The starting design was an antibody Fv modelled against a peptidase from a viral metagenome, lying across a helix and the neighboring strands. Residues are numbered sequentially along each chain.

Target: MAKTTQQDFREFQKEFTKYVELFGLKGYSLFFGREEIDGGYAEIRVNVRDRVVTVVLNTEKHEKHFQTMRDCAKHEALHLLIARLEDLAKRRYVTPGDISEECEGIVEILEKSIP

Starting design: VH: QVQLKESGPGLVAPSQSLSITCTVSGFSLSKYDVNWVRQPPGKGLEWLGMIALEGDTDYNSALKSRLSISKDNSKSQVFLKMNSLHTDDTARYYCARERYNSFDYWGQGTTLTVSS VL: DIQMTQSPASLSASVGETVTITCRASGNLDGFLAWYQQKQGKSPQLLVYYAKNLADGVPSRFSGSGSGTQYSLKINSLQPEDFGSYYCQHNFDLPLTFGGGTKLEIK

The two are predicted to dock like this:
């Protein structure tokens, strides 16, 4: 089983940070870690309320569906982009207006970011 | 409790070799990178090199030909070796744990004096 | 290799004053910069990571800022325990490098 390297981790961090800037997500406090996780190349652990995210690169290379560290970082950054929408969906009480407002915010960010 | 402690020879003659051991506790070397830093008397900090959790190493460009870093995860030890010592290598030598792209825990350091 | 230029090299200030230390990198760091404090005869201690995040236990009178190649550490309302040396360090690419240091002395 192959392992990710320090260079993989640096590439992952740089690419993720690029998307945080592109998506206007600099309000989050970022923590980058490298640890063994169950399946996949990476994950994020988001506290939307406190605006904290831990971005984790797997020490193990368990899957081959991601082509590069860049692809992996982009994938996780997209999860951060929609994290507030996912949080709203889990609340006991949320209005249709809350959902529409968040969706529109995401659409606006993507409109500006996609060439 | 995270701790790092450096242990070395103290005094070494020029042209000889240095070996310093960093013994860690409270964390696993398989999960954290460790860095080496030195500080000559009255001067600033100089990064020497690192060993990553997976075992890869990298070194200060100016010192690369003389440095070697290794570790033994089972003994919780990281080793710094430096060949062809000069009096300019007189310094306090630190090991430090890396987390969040910074050195969150440092050893107390050990002083090396290189003198005839 | 990315080189770090730190200024000033030394600084005298009184308790209660506000000081700013700057660090310039020879290349973009994308915020991968840390600040350390070293008191006389002691090991360095982490103050700031990722340019602006305070390490655990660091008083809020410390703040980090900057982006790209320019970074600053600000200390508001200096206390007696703040005197010592300060170092910036990038962690953008290997090899890592420290700034030359700033000695902060009591006036």

Heavy CDR-H1 and CDR-H2 gathered around target Q6 and R34, while CDR-H3 reached target Q13, F31 and F32. Light-chain aromatics shared that strand, and CDR-L3 met target R10 and K14 on the helix.

All structures and outcomes here were computed, and none was measured in an assay. Each mutant was built on and compared with the best design so far, called the reference.

## Mutant 1

With light N91T applied, contact with the target was predicted to weaken. In CDR-L3, N91 had hydrogen bonded to target R10 through both backbone and side chain. Threonine kept only the backbone bond, probably because it is too short to replace the amide. N91 stayed.

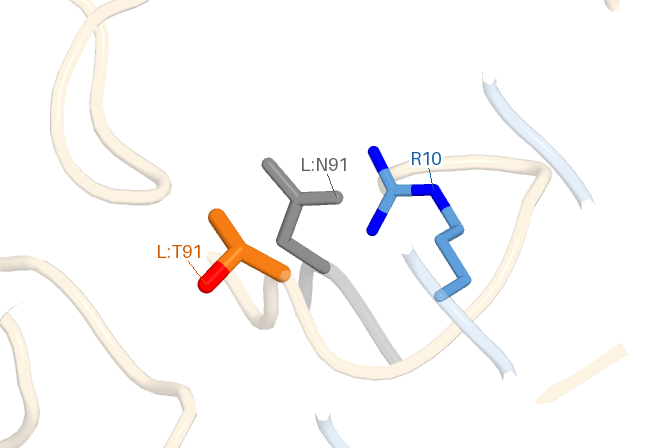
Light N91T beside target R10, with the old side chain gray, the new one orange and the target blue. These views use one predicted model apiece and draw its polar contacts as dashes; the text follows the consensus of the predictions, so the two can differ.

## Mutant 2

Heavy L53M with light F92Y and D93W shifted predicted binding very unfavorably. Heavy L53 had rested against target R34 and T59, while light F92 lay against target K14 and light D93 formed a salt bridge with it. Tryptophan cannot supply that charge, but the mutant could not be placed reliably and no single change could be blamed. The reference stood.

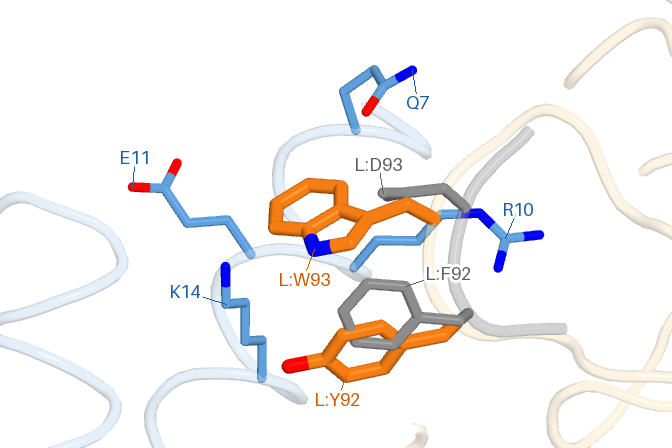
Light D93W and F92Y near target Q7, R10, E11 and K14.

## Mutant 3

The light Y50S mutant engaged the target more strongly than the reference in the prediction. The CDR-L2 tyrosine had covered target L30 and F32 and hydrogen bonded to the latter's backbone, whereas serine only grazed L30. Light L94 gained contact with target Q6, but the contacts did not readily explain the improvement. Y50S was carried forward.

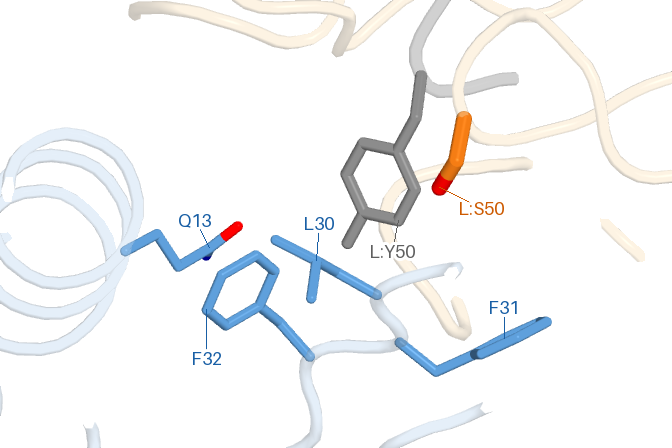
Light Y50S with target Q13, L30, F31 and F32.

## Mutant 4

In terms of predicted binding, light D30W, S50Y and F92A together were an improvement. In CDR-L1, D30 had touched only target T17, but tryptophan spread across K14, T17, K18 and E21, whose long side chains offer a ring plenty of carbon surface. The restored light Y50 met target L30 and F31 and regained its bond to the F32 backbone.

Light A92 gave up a backbone bond to target R10 and most of its contact with K14, while heavy E98 gained a salt bridge to R10. The credit could not be divided, and all three changes entered the reference.

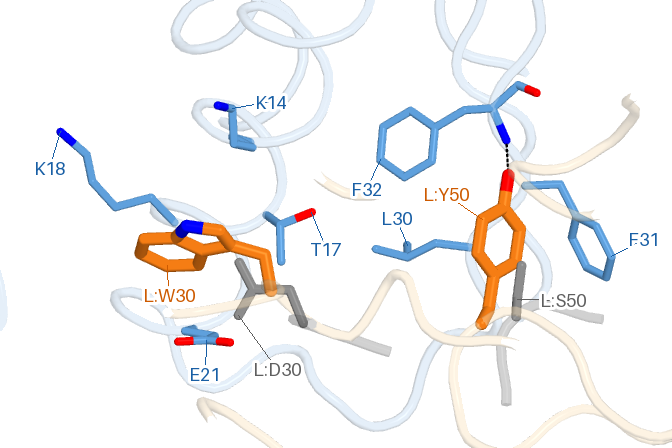
Light D30W and S50Y with target K14, T17, K18, E21, L30, F31 and F32.

## Mutant 5

When heavy L53Q and light F32W and N91E were introduced, the modelled complex was much weaker, with no dependable binding geometry. Heavy L53 had leaned on target R34, light F32 had contacted target Q13, K14 and F32, and light N91 had bonded to target R10. A larger ring or a new charge may have fitted poorly, but the cause was unresolved. None was kept.

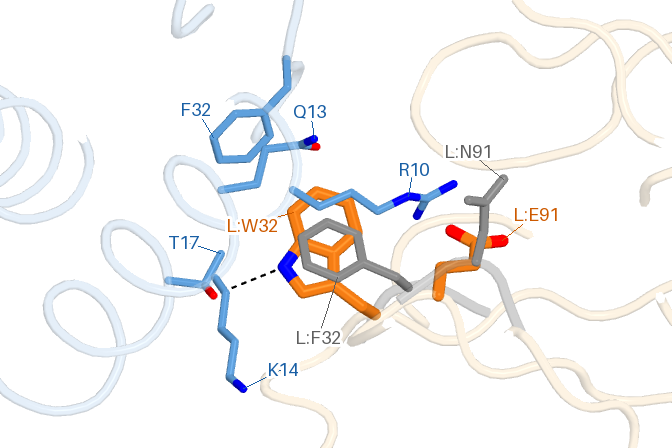
Light F32W and N91E among target R10, Q13, K14, T17 and F32.

## Mutant 6

The heavy L53D mutant was predicted to bind far less tightly and had no trustworthy placement. An acid beside target R34 might seem attractive, but leucine had offered that arginine a nonpolar surface, and heavy E54 already paired with its charge. Aspartate probably sacrificed the packing while crowding negative charges together in CDR-H2. Leucine stayed.

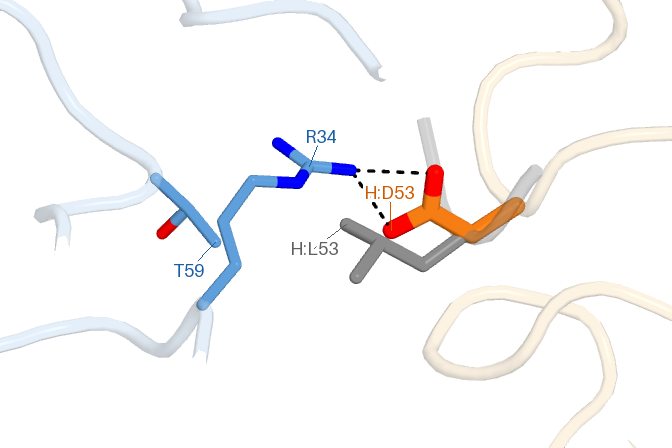
Heavy L53D beside target R34 and T59.

## Mutant 7

With heavy Y100R and light W30R and N53Q applied, the interface was expected to weaken. Heavy R100 still lay against target F31, and light Q53 remained peripheral. Light R30 lost the tryptophan's reach to target K18 and E21 and put a positive charge near K14, whose salt bridge to light D93 disappeared. Repulsion plausibly contributed, and the changes were dropped.

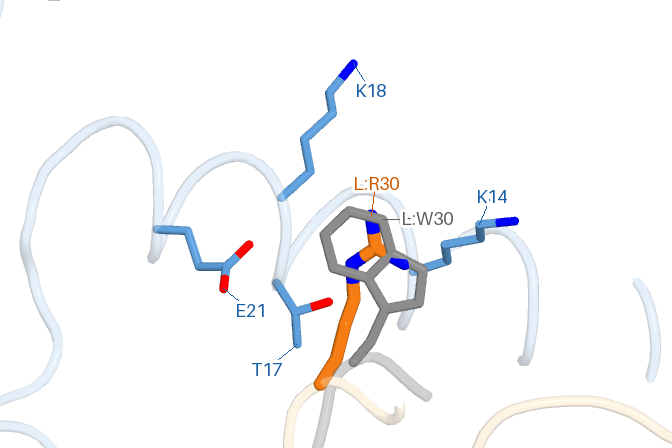
Light W30R against target K14, T17, K18 and E21.

## Mutant 8

Light D93E, placed in the reference, left predicted binding about where it was. Both acids formed the salt bridge with target K14, suggesting that the flexible lysine could accommodate either length. D93 was retained.

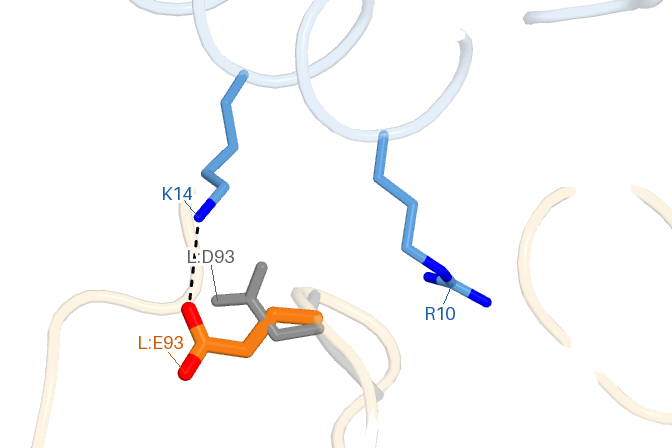
Light D93E near target R10 and K14.

## Mutant 9

The mutant with heavy L53F, E54D and D58N engaged the target more strongly in the model. Within CDR-H2, F53 reached target T59 as well as R34, an arginine being a natural partner for an aromatic face. The shorter D54 kept the salt bridge to R34 but let go of target K3, T5 and the Q6 backbone. Heavy D56 took over at T5 and Q6, backbone bond included, while heavy N58, previously without steady contact, brushed Q6.

Light Y50 lost its packing against target L30 and F32, and light N91 its backbone bond to R10. The loop's new arrangement apparently outweighed those losses, and all three changes were carried forward.

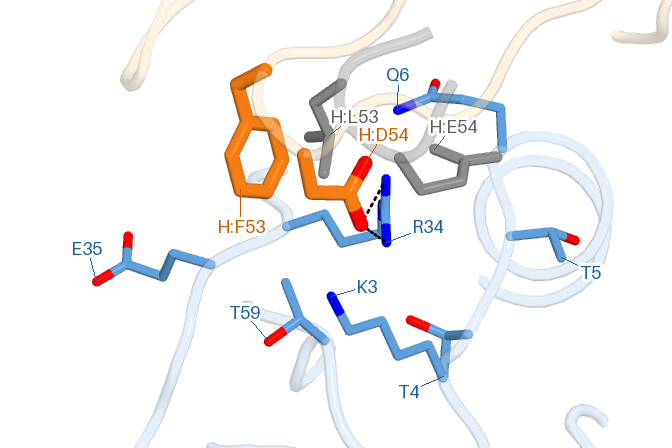
Heavy E54D and L53F with target K3, T4, T5, Q6, R34, E35 and T59.

## Mutant 10

For predicted binding, heavy D33N with light D93Q and L96W was a step backward. Heavy N33 preserved the hydrogen bond to target Q6, and light W96 pressed against target R10, which leucine had only skimmed. However, neutral light Q93 lost the salt bridge to target K14, and light N91 lost its bond to R10. These polar losses may have outweighed the added packing, and the reference stood.

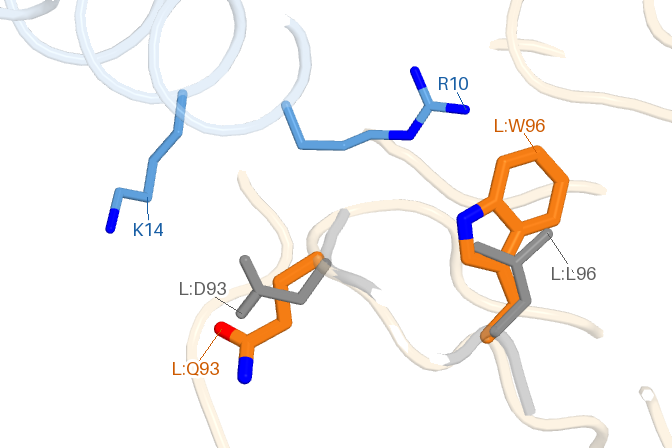
Light D93Q and L96W beside target R10 and K14.

## Mutant 11

When heavy F53Y, D56S and N101L were introduced, the computed complex was far weaker and its arrangement uncertain. Heavy F53 had covered target R34 and T59, D56 had held target T5 and Q6, and N101 had hydrogen bonded to target Q13. Leucine's side chain cannot make that bond, though any of the changes could have mattered. All were discarded.

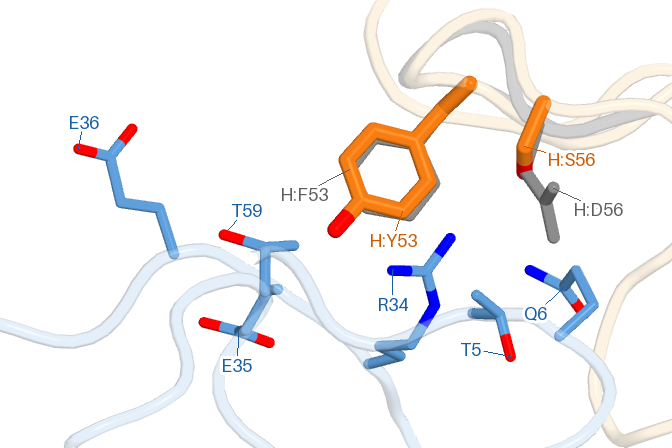
Heavy F53Y and D56S, laid onto the earlier design's pose, with target T5, Q6, R34, E35, E36 and T59.

## Mutant 12

The heavy N101Y mutant was expected to bind much less tightly, and no reliable complex emerged. This lone change removed the CDR-H3 amide that bonded to target Q13. Together with the earlier leucine, it suggested a site suited to a compact polar group. N101 stayed.

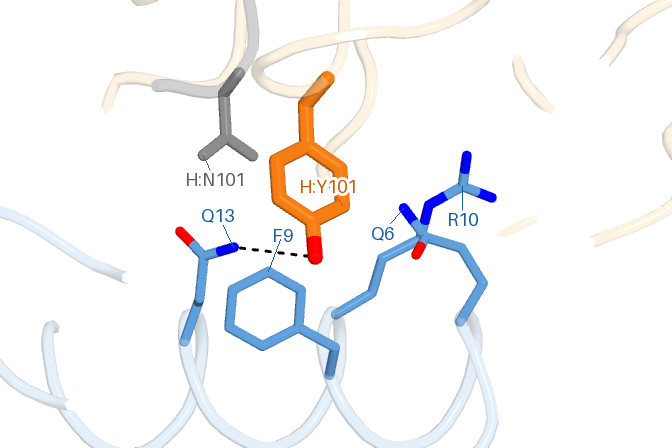
Heavy N101Y near target Q6, F9, R10 and Q13.

## Mutant 13

With heavy D56H and Y100I and light L94F applied, predicted binding weakened sharply, leaving the Fv's position in doubt. Heavy D56 had sat against target T5 and Q6, heavy Y100 against target F31, and light L94 against target Q6, Q7 and R10. New rings could have crowded the region around Q6, though no change was isolated. None was adopted.

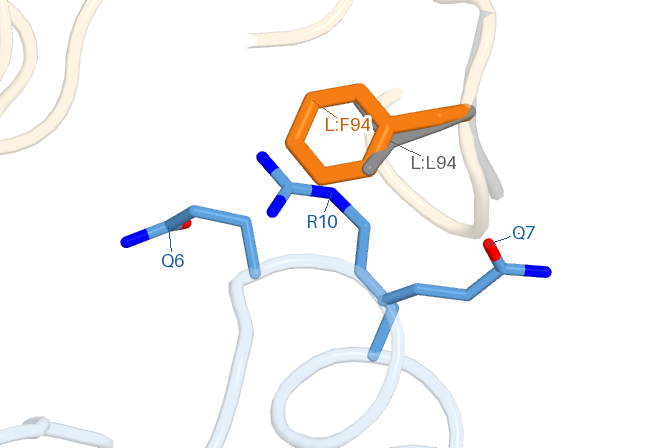
Light L94F, laid onto the earlier design's pose, with target Q6, Q7 and R10.

## Mutant 14

Heavy D54S and Y100T with light Y49F moved predicted binding far in the unfavorable direction. Heavy S54 replaced the salt bridge to target R34 with a hydrogen bond, and heavy T100 no longer held target F31. Light F49, in the framework, still contacted F31, so the lost charge and ring in the heavy chain were the likelier causes. The reference was unchanged.

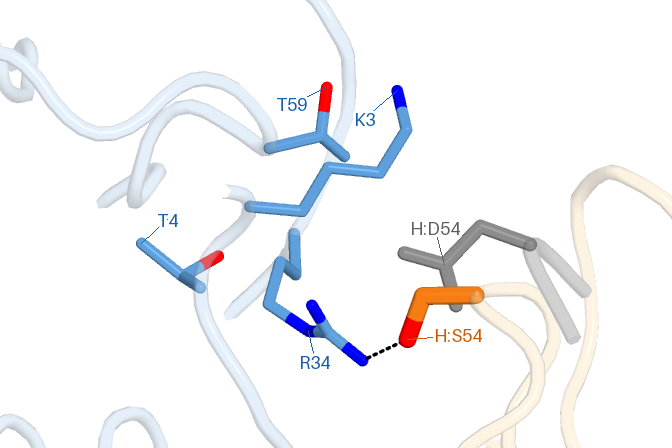
Heavy D54S with target K3, T4, R34 and T59.

## Mutant 15

The heavy D56Y mutant engaged the target far less strongly in the prediction and could not be positioned with confidence. Aspartate had nestled against target T5 and Q6 and bonded to the Q6 backbone. Serine and histidine had also appeared in losing mutants, consistent with a preference for a small carboxylate here. D56 stayed.

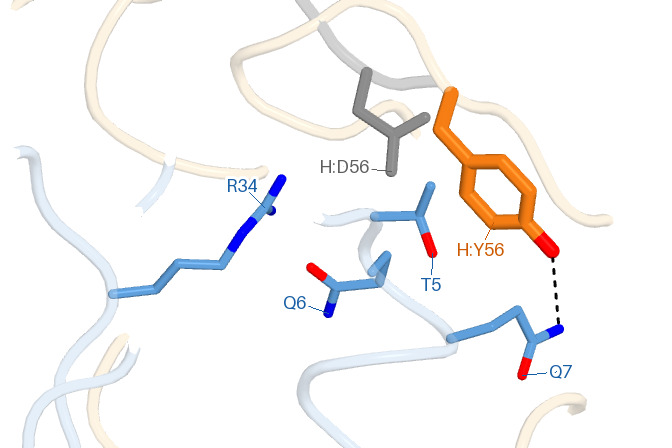
Heavy D56Y beside target T5, Q6, Q7 and R34.

## The final design

Mutant 9 was the best overall, with a confidently modelled interface and far better predicted binding than the start. It carried heavy L53F, E54D and D58N and light D30W and F92A, with light Y50 restored.

Final design: VH: QVQLKESGPGLVAPSQSLSITCTVSGFSLSKYDVNWVRQPPGKGLEWLGMIAFDGDTNYNSALKSRLSISKDNSKSQVFLKMNSLHTDDTARYYCARERYNSFDYWGQGTTLTVSS VL: DIQMTQSPASLSASVGETVTITCRASGNLWGFLAWYQQKQGKSPQLLVYYAKNLADGVPSRFSGSGSGTQYSLKINSLQPEDFGSYYCQHNADLPLTFGGGTKLEIK

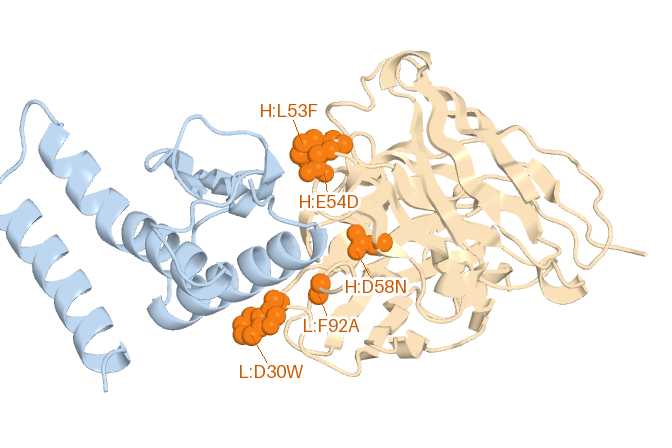
The whole final complex, with the target pale blue, the binder pale orange and side chains that differ from the start as orange spheres.

The predictions favored acids facing the target's basic residues: heavy D54 at R34, heavy E98 at R10, and either acid at light 93 for K14. They favored compact polar partners at heavy D56 for the target Q6 backbone, heavy N101 for Q13 and light N91 for R10.

Aromatics supplied much of the packing, with light W30 along the helix, heavy F53 against target R34 and T59, and heavy Y100 and light Y49 at target F31. Their individual worth was less certain, and light 50 did not require a ring.

The clearest things to avoid were aspartate at heavy 53, tyrosine at heavy 56 or 101, and threonine at light 91. Combined changes also cautioned against a positive charge near target K14 and against neutralizing the acids paired with K14 and R34.